Designing a nanobody against gas vesicle protein GvpF

The surface this nanobody covers on GvpF, a gas vesicle protein from Eubacteriales, spans helices, strands and a loop, mixing charged and aromatic side chains. Structures here are predictions, and every verdict comes from scoring those modelled interfaces, with nothing measured.

Target: MSMTGKYIYCFIAENEKKIFCNSTLSSVTSAVYSIPYKGISAIVSDTNIYEYDPSRKNVRSHQQIVSRIMESYTIIPVAFGTVSNNKLETEKYIANNYDNLVKQLDYFKDKFEVGLRATWNDDFFNEDIENDDIKALKAIVSGKDENEVLIDKVQLGKFVEQATLRKKEEYIALIYEPLSKIAVESNTKDDLPIKTVFNANFLINKTDSDSFDNMVEKLCKPYDKKLNFSYTGPWPPYNFVNIKLKIESDNKKRK

Starting nanobody: EVQLVESGGGLVQPGGSLRLSCVGSGRTLRVNEMGWYRQAPGQEPEFLARIDHDDDTEYADSVKGRFTISRDLAKSTVYLQMDYLKPEDTAVYYCNAKWGPGTDQAWGQGTQVTVSS

In silico complex, binder last:
């Protein structure tokens, strides 16, 4: 009873209590097991830690457990560091969200997430975004006193930003959009660094894995000199979960 | 199918340097992480360094400051620059690639590094 907290990894369709393996979080090794409520289980470890340091080691351990369970089950992944106060609260969460958890498990069946990020090669960025307006303004700024061209330098920065955004949209249309039509669902992240062209997530059927990989290679290959690509997966479908998993918010309502 | 081939090992004097290379085949691989490990005879394998898909790196304490991992995505190659080599660094060095956070991974055949006078 000294370790009544439940560190939550994921939810699965399972009606029996099972023990799967061990995990180590913050140097504490605990069993990984299921807490069932009707046809759904939370996959958990016992803990007395309620705020976990998001170190690479801890995050890696969490992800390894989720992926291990995903080898045998359709899962709804839970964010790192999610802790329930006890078994009863864990069961109540499943009960309160039962229909939504069933729907989401059905939706994720036989699917996984992949990621594709494109960034400019530093050596090719300026060439790739250059246009006549940028050339003209560079000529005005060149060789003049800094005080004489301050306004022109600000305008040059704005033109570079605008050209960069237009070029990103071009690559999104050429690479991301065709892939999005093959995927079950997809999205791109906002607020990217200037030299990040796009950062995309795709939910794909396991049966489409090889054809999707081939299309990624085909679409990316023409740009191998200008762009660096990071293609990753399979991942648990973190970026496609649409169920609120905020369990700790109930602590304020406890009697 | 993925194959990893290490090269660049050999005999070097204490204080010397070597650069290991690991070339991967299968350009459509969704490799999440590349790493280097070593194993001396009769000992457990030792983690040395890893680089993930965001180019974030991690090093074992025993080699931090002396070894540097890097990669070249265009060549599908990962490197281990080893400086200030010691006799204790003598081992077979292995390249590793991991797909996803699970157990799906590949190993190279290894390359011998010997540090001796």
């Amino acid at each position: 009873m000294s370790m009544t907290g439940k560190y939550i990894y994921c939810f699965i369709a399972e009606n029996e209590k099972k023990i799967f393996c061990n995990s180590t979080l913050s140097s504490v090794t605990s069993a990984v097991y299921s807490i069932p409520y009707k046809g759904i289980s939370a996959i958990v470890s016992d803990t007395n830690i309620y705020e976990y340091d998001p170190s690479r080691k801890n995050v890696r351990s969490h992800q390894q457990i989720v992926s291990r369970i995903m080898e045998s089950y359709t899962i709804i992944p839970v964010a790192f560091g999610t802790v329930s106060n006890n078994k009863l609260e864990t069961e109540k969460y499943i009960a309160n969200n039962y229909d939504n958890l069933v729907k989401q498990l059905d939706y994720f069946k036989d699917k996984f997430e992949v990621g594709l990020r494109a960034t400019w090669n530093d050596d090719f960025f300026n060439e790739d975004i250059e246009n006549d307006d940028i050339k003209a303004l560079k000529a005005i700024v060149s060789g003049k006193d800094e005080n004489e061209v301050l306004i022109d330098k600000v305008q040059l920065g704005k033109f570079v930003e605008q050209a960069t955004l237009r070029k990103k949209e071009e690559y999104i249309a050429l690479i991301y959009e065709p892939l999005s039509k093959i995927a079950v669902e997809s999205n791109t992240k906002d607020d990217l660094p200037i030299k990040t062209v796009f950062n995309a997530n795709f939910l794909i059927n396991k049966t489409d894995s090889d054809s999707f990989d081939n299309m990624v290679e085909k679409l990316c290959k023409p740009y191998d000199k200008k762009l660096n690509f990071s293609y990753t997966g399979p991942w648990p479908p973190y970026n496609f979960v649409n169920i609120k998993l905020k369990i700790e918010s109930d602590n304020k309502k406890r009697k | 199918e993925v194959q990893l081939v290490e090269s660049g090992g050999g005999l070097v004097q204490p204080g010397g340097s070597l650069r290991l290379s690991c070339v991967g085949s299968g350009r459509t691989l969704r490799v999440n992480e590349m790493g280097w490990y070593r194993q001396a005879p009769g000992q457990e394998p030792e983690f040395l360094a890893r680089i993930d898909h965001d180019d974030d790196t991690e090093y074992a304490d025993s080699v931090k400051g002396r070894f540097t991992i890097s990669r070249d995505l265009a060549k599908s190659t990962v490197y281990l620059q080893m400086d200030y080599l010691k006799p204790e660094d003598t081992a077979v060095y292995y390249c590793n690639a991991k797909w996803g956070p699970g157990t799906d991974q590949a190993w190279g055949q290894g390359t011998q590094v010997t540090v001796s006078s």

Numbering is sequential along each chain. Mutations are always in the binder, and each candidate is compared with the template, the best design so far.

Problem: What happens with glutamine in place of Asp54 and glutamate in place of Asp56, both in CDR2?

Solution: The score is essentially unchanged, and the template stays. Glu56 preserves the salt bridge to target Arg56, while neutral Gln54 gives up the one to target Arg117, suggesting that this second pairing is dispensable.

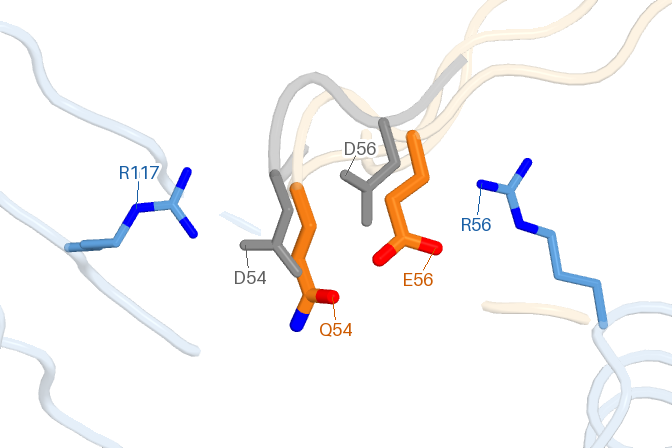
Glu56 and Gln54 appear with target Arg56 and Arg117, old side chains in gray, new in orange and target residues in blue. Each close-up shows one of several predicted models, with close polar atoms joined by dashes; the text counts only contacts that most of the models share.

Problem: What about phenylalanine in place of Val31 in CDR1, with leucine in place of Trp99 and asparagine in place of Thr103 in CDR3?

Solution: This candidate ties by the score and is set aside. Position 31 gains a backbone hydrogen bond with target Tyr231, while position 103 loses its bond to target Glu71, so the effects may cancel. Position 99 stays peripheral.

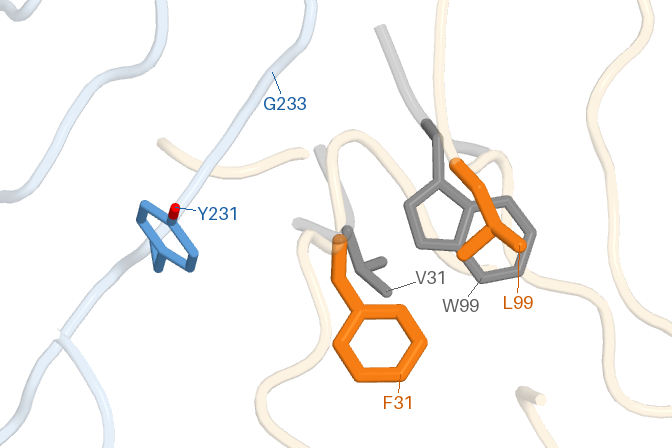
Phe31 and Leu99 are shown with target Tyr231 and Gly233.

Problem: How does the binder fare with proline in place of Glu33 in CDR1 and tyrosine in place of Pro101 in CDR3?

Solution: It is inferior by the score, and no reliable complex emerges. In the template, Glu33 pairs with target Arg60, and Pro101 rests against target Gln63, Ser67 and Trp235. Proline cannot form that salt bridge and restricts the backbone, but either mutation could be responsible.

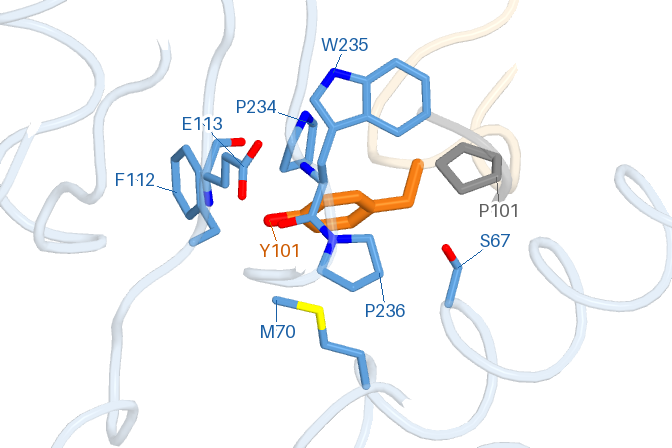
Tyr101, overlaid on the earlier pose, is drawn with target Ser67, Met70 and Trp235.

Problem: Suppose tyrosine in place of Pro101 is combined with tyrosine in place of Asp56?

Solution: The pair is superior by the score and becomes the template. Tyr56 lies against target Arg56 without the old salt bridge, and aromatic rings generally suit arginine's flat, charged end. Tyr101 contacts target Gln63, Gln64 and Trp235. The two share the credit, and Pro33 now looks the likelier cause of the previous loss.

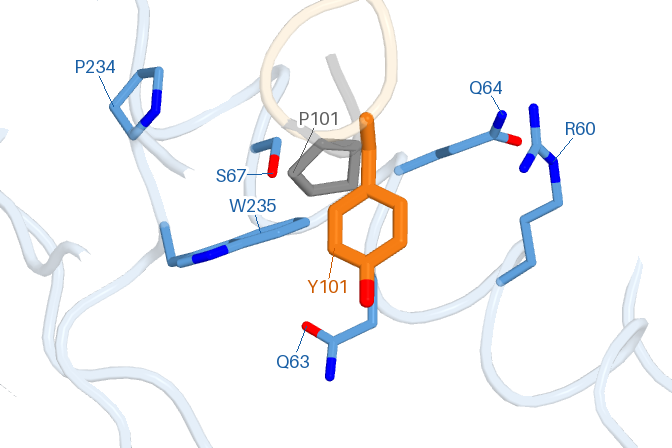
Tyr101 is shown with target Gln63, Gln64 and Trp235.

Problem: What follows from arginine in place of Asn32 in CDR1 and histidine in place of Trp99?

Solution: The score rates this inferior. Position 32 still touches target Trp235 and position 99 remains marginal, but Tyr101 leaves target Gln63 and Gln64, and Thr103 leaves target Ser67. The larger arginine may be displacing CDR3.

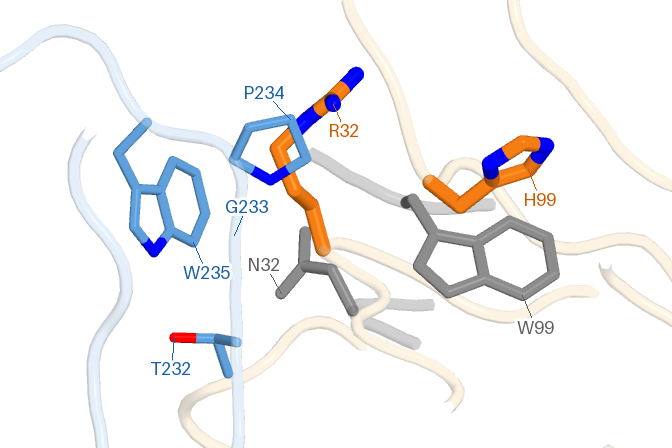
Arg32 and His99 appear beside target Gly233, Pro234 and Trp235.

Problem: Consider glutamine in place of Glu33, glutamine in place of Tyr56 and valine in place of Gly100 in CDR3. What results?

Solution: The candidate is far inferior by the score, with no dependable binding geometry. It removes the charge facing target Arg60 and the ring against target Arg56, and adds bulk beside the target's Gly233 to Trp235 loop. Any of these could matter.

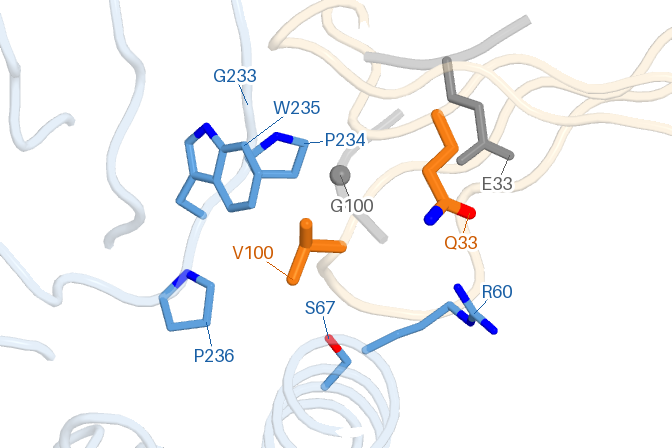
Val100 and Gln33 are drawn with target Arg60 and the loop around Trp235.

Problem: What about alanine in place of Arg30 in CDR1, lysine in place of Tyr56 and glutamine in place of Tyr101?

Solution: By the score this is far inferior, and the binder's placement is uncertain. Arg30 normally lies along target Val114 and Tyr231 to Gly233, hydrogen bonds to Ser209 and pairs with Asp213. Alanine has neither that reach nor that charge. Both tyrosines also go, so the blame cannot be divided.

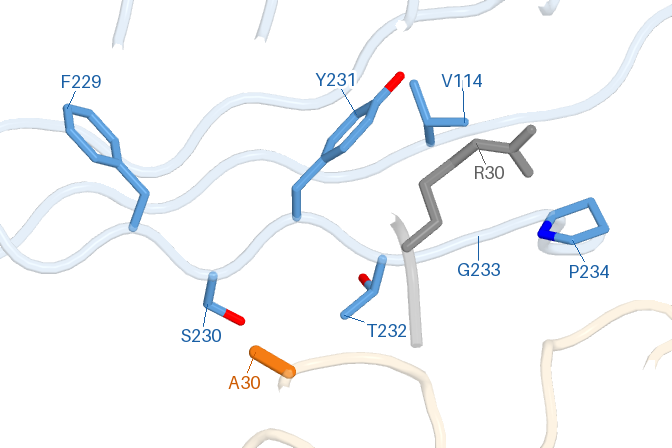
Ala30, overlaid on the earlier pose, is shown with target Val114, Tyr231 and Thr232.

Problem: How do proline in place of Leu29 in CDR1 and glutamine in place of Lys98 in CDR3 perform?

Solution: They score level with the template and are not kept. Leu29's packing on target Asp213 and Tyr231 mostly disappears, suggesting it is not essential. Gln98 only grazes target Arg60, where lysine had no stable partner.

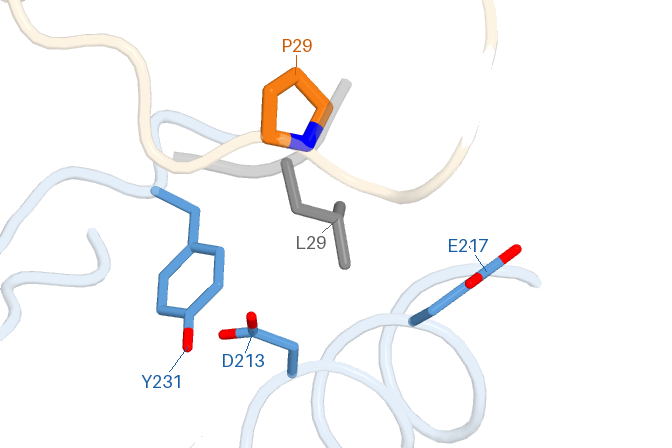
Pro29 appears with target Asp213, Glu217 and Tyr231.

Problem: What comes of lysine in place of Arg50 in CDR2 and arginine in place of Tyr101?

Solution: A far inferior score comes back, without a trustworthy pose. Lysine retains the like charge next to target Arg60, while Arg101 puts a charge where a ring met target Trp235. The latter is a plausible but unproven cause.

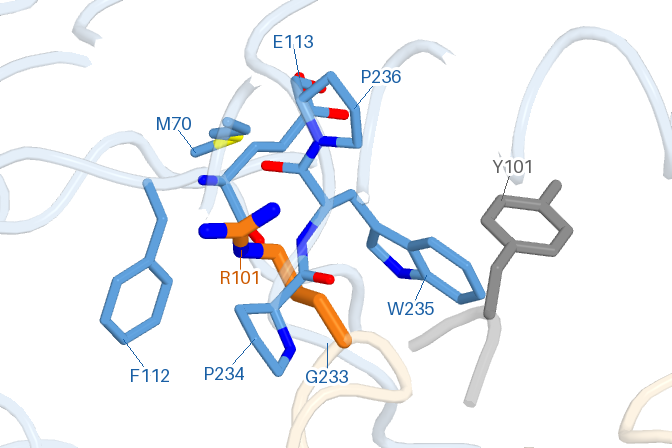
Arg101, overlaid on the earlier pose, is drawn with target Met70, Phe112 and Trp235.

Problem: What happens with valine in place of Asp52 in CDR2, glutamine in place of Lys98 and proline in place of Gly102 in CDR3?

Solution: This is far superior by the score, and all three enter the template. Gln98 hydrogen bonds to target Gln64, and Pro102 settles against target Gln64, Ser67 and Arg68, where neither predecessor made lasting contact. Proline may also stiffen the loop. Val52 surrenders a salt bridge to target Arg56, but binder Asp54 switches there from Arg117. Since Gln98 brought no gain alongside Pro29, it may depend on its companions.

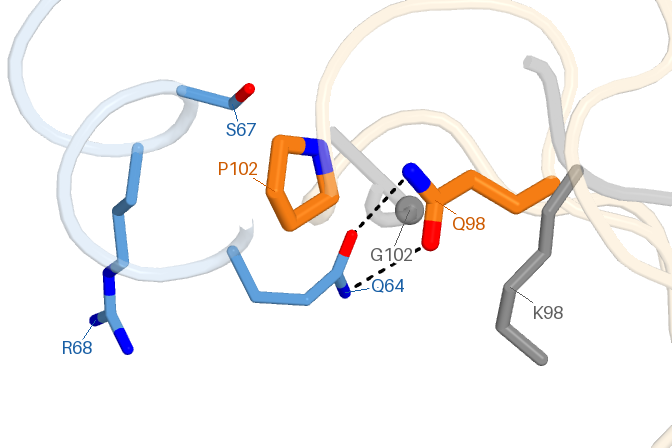
Pro102 and Gln98 are shown with target Gln64, Ser67 and Arg68.

Problem: What about asparagine in place of Val31 and asparagine in place of Asp54?

Solution: The score is far inferior, and the complex is no longer confidently predicted. Val31 only brushes target Tyr231 and Thr232, whereas Asp54 pairs with target Arg56. Neutralizing position 54 was tolerated earlier, but its charge may matter more with Asp52 and Asp56 gone. Asn31 could also contribute.

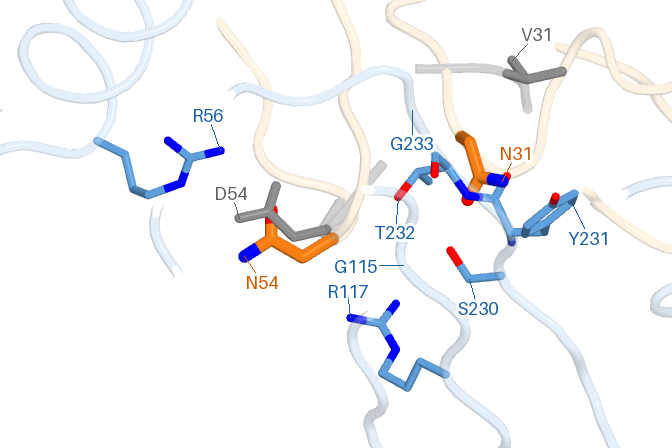
Asn54 and Asn31, overlaid on the earlier pose, appear with target Arg56, Arg117 and Tyr231.

Problem: How does the design respond to serine in place of Arg27 in CDR1 and histidine in place of Asp104 in CDR3?

Solution: It proves far inferior by the score. Arg27 was just within reach of target Asp213, and Asp104 sat near the like-charged target Glu71. Neither replacement engages the target, and Pro102 loses target Gln64. These modest changes do not explain so large a drop.

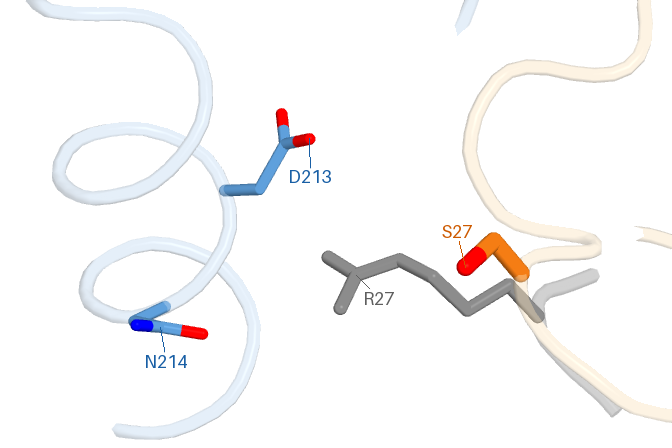
Ser27 is drawn with target Asp213 and Asn214.

Problem: What results from leucine in place of Val31 and tyrosine in place of Arg50?

Solution: The score marks it inferior. Tyr50 keeps contact with target Arg60 while removing a like charge, and Leu31 stays at the fringe of target Tyr231. Nothing in these contacts accounts for the loss.

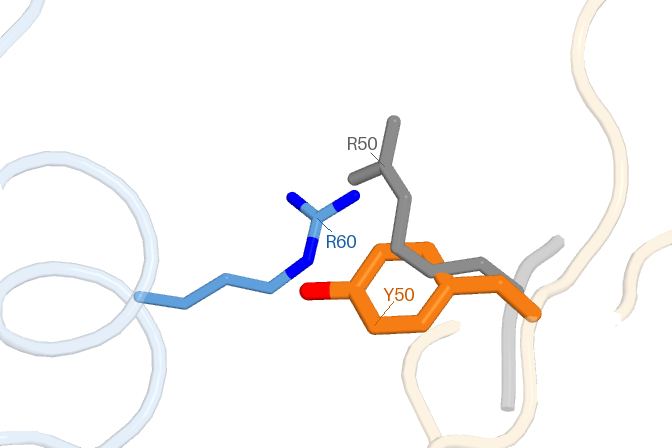
Tyr50 is shown with target Arg60.

Problem: What about arginine in place of Leu29 and histidine in place of Trp99?

Solution: This candidate is superior by the score and becomes the template. Neither new residue holds a contact, and Leu29's packing on target Asp213, Glu217 and Tyr231 is lost. However, binder Thr28 now meets target Glu217, Arg30 regains target Val114, and framework Leu73 reaches target Asn228. The benefit seems indirect, perhaps through repositioning CDR1 or adding positive charge near an acidic helix.

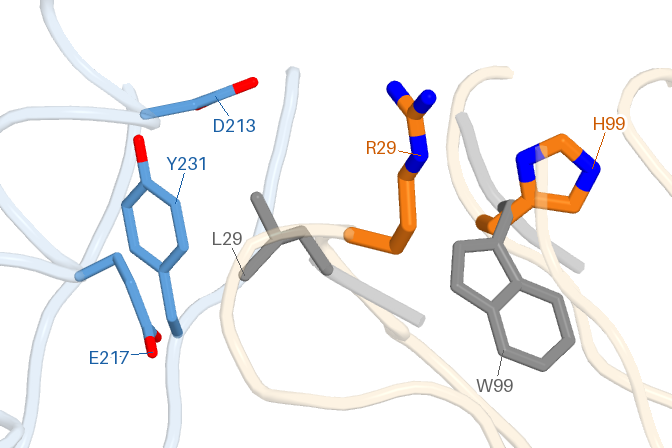
Arg29 and His99 appear with target Asp213, Glu217 and Tyr231.

That design is the best overall, far superior to the start by the score and confidently modelled. It carries Arg29, Val52, Tyr56, Gln98, His99, Tyr101 and Pro102.

Final nanobody: EVQLVESGGGLVQPGGSLRLSCVGSGRTRRVNEMGWYRQAPGQEPEFLARIVHDDYTEYADSVKGRFTISRDLAKSTVYLQMDYLKPEDTAVYYCNAQHGYPTDQAWGQGTQVTVSS

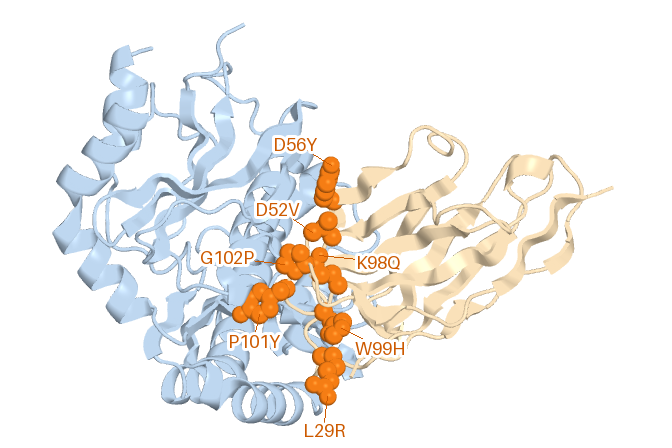
The final complex shows the target in pale blue and the binder in pale orange, with changed side chains as orange spheres.

The predictions favor positive CDR1 side chains against the target's acidic helix: in the final model, Arg30 pairs with Asp213 while lying along Tyr231 to Gly233, and Arg27 pairs with Glu217 and Asp224. Target Arg60 and Arg56 suit acidic partners at binder positions 33 and 54, plus an aromatic ring at 56. Compact Asn32 and aromatic His53 cover target Trp235. Along the target helix from Gln64 to Glu71, the models favor hydrogen bonding from Gln98 and Thr103 and packing from Tyr101 and Pro102.

The predictions discourage stripping those charges, enlarging positions 32 or 100, and putting glutamine or arginine at 101, although each warning rests on combined mutations. Nor is every like charge worth removing, since candidates replacing binder Arg50 or Asp104 all score lower.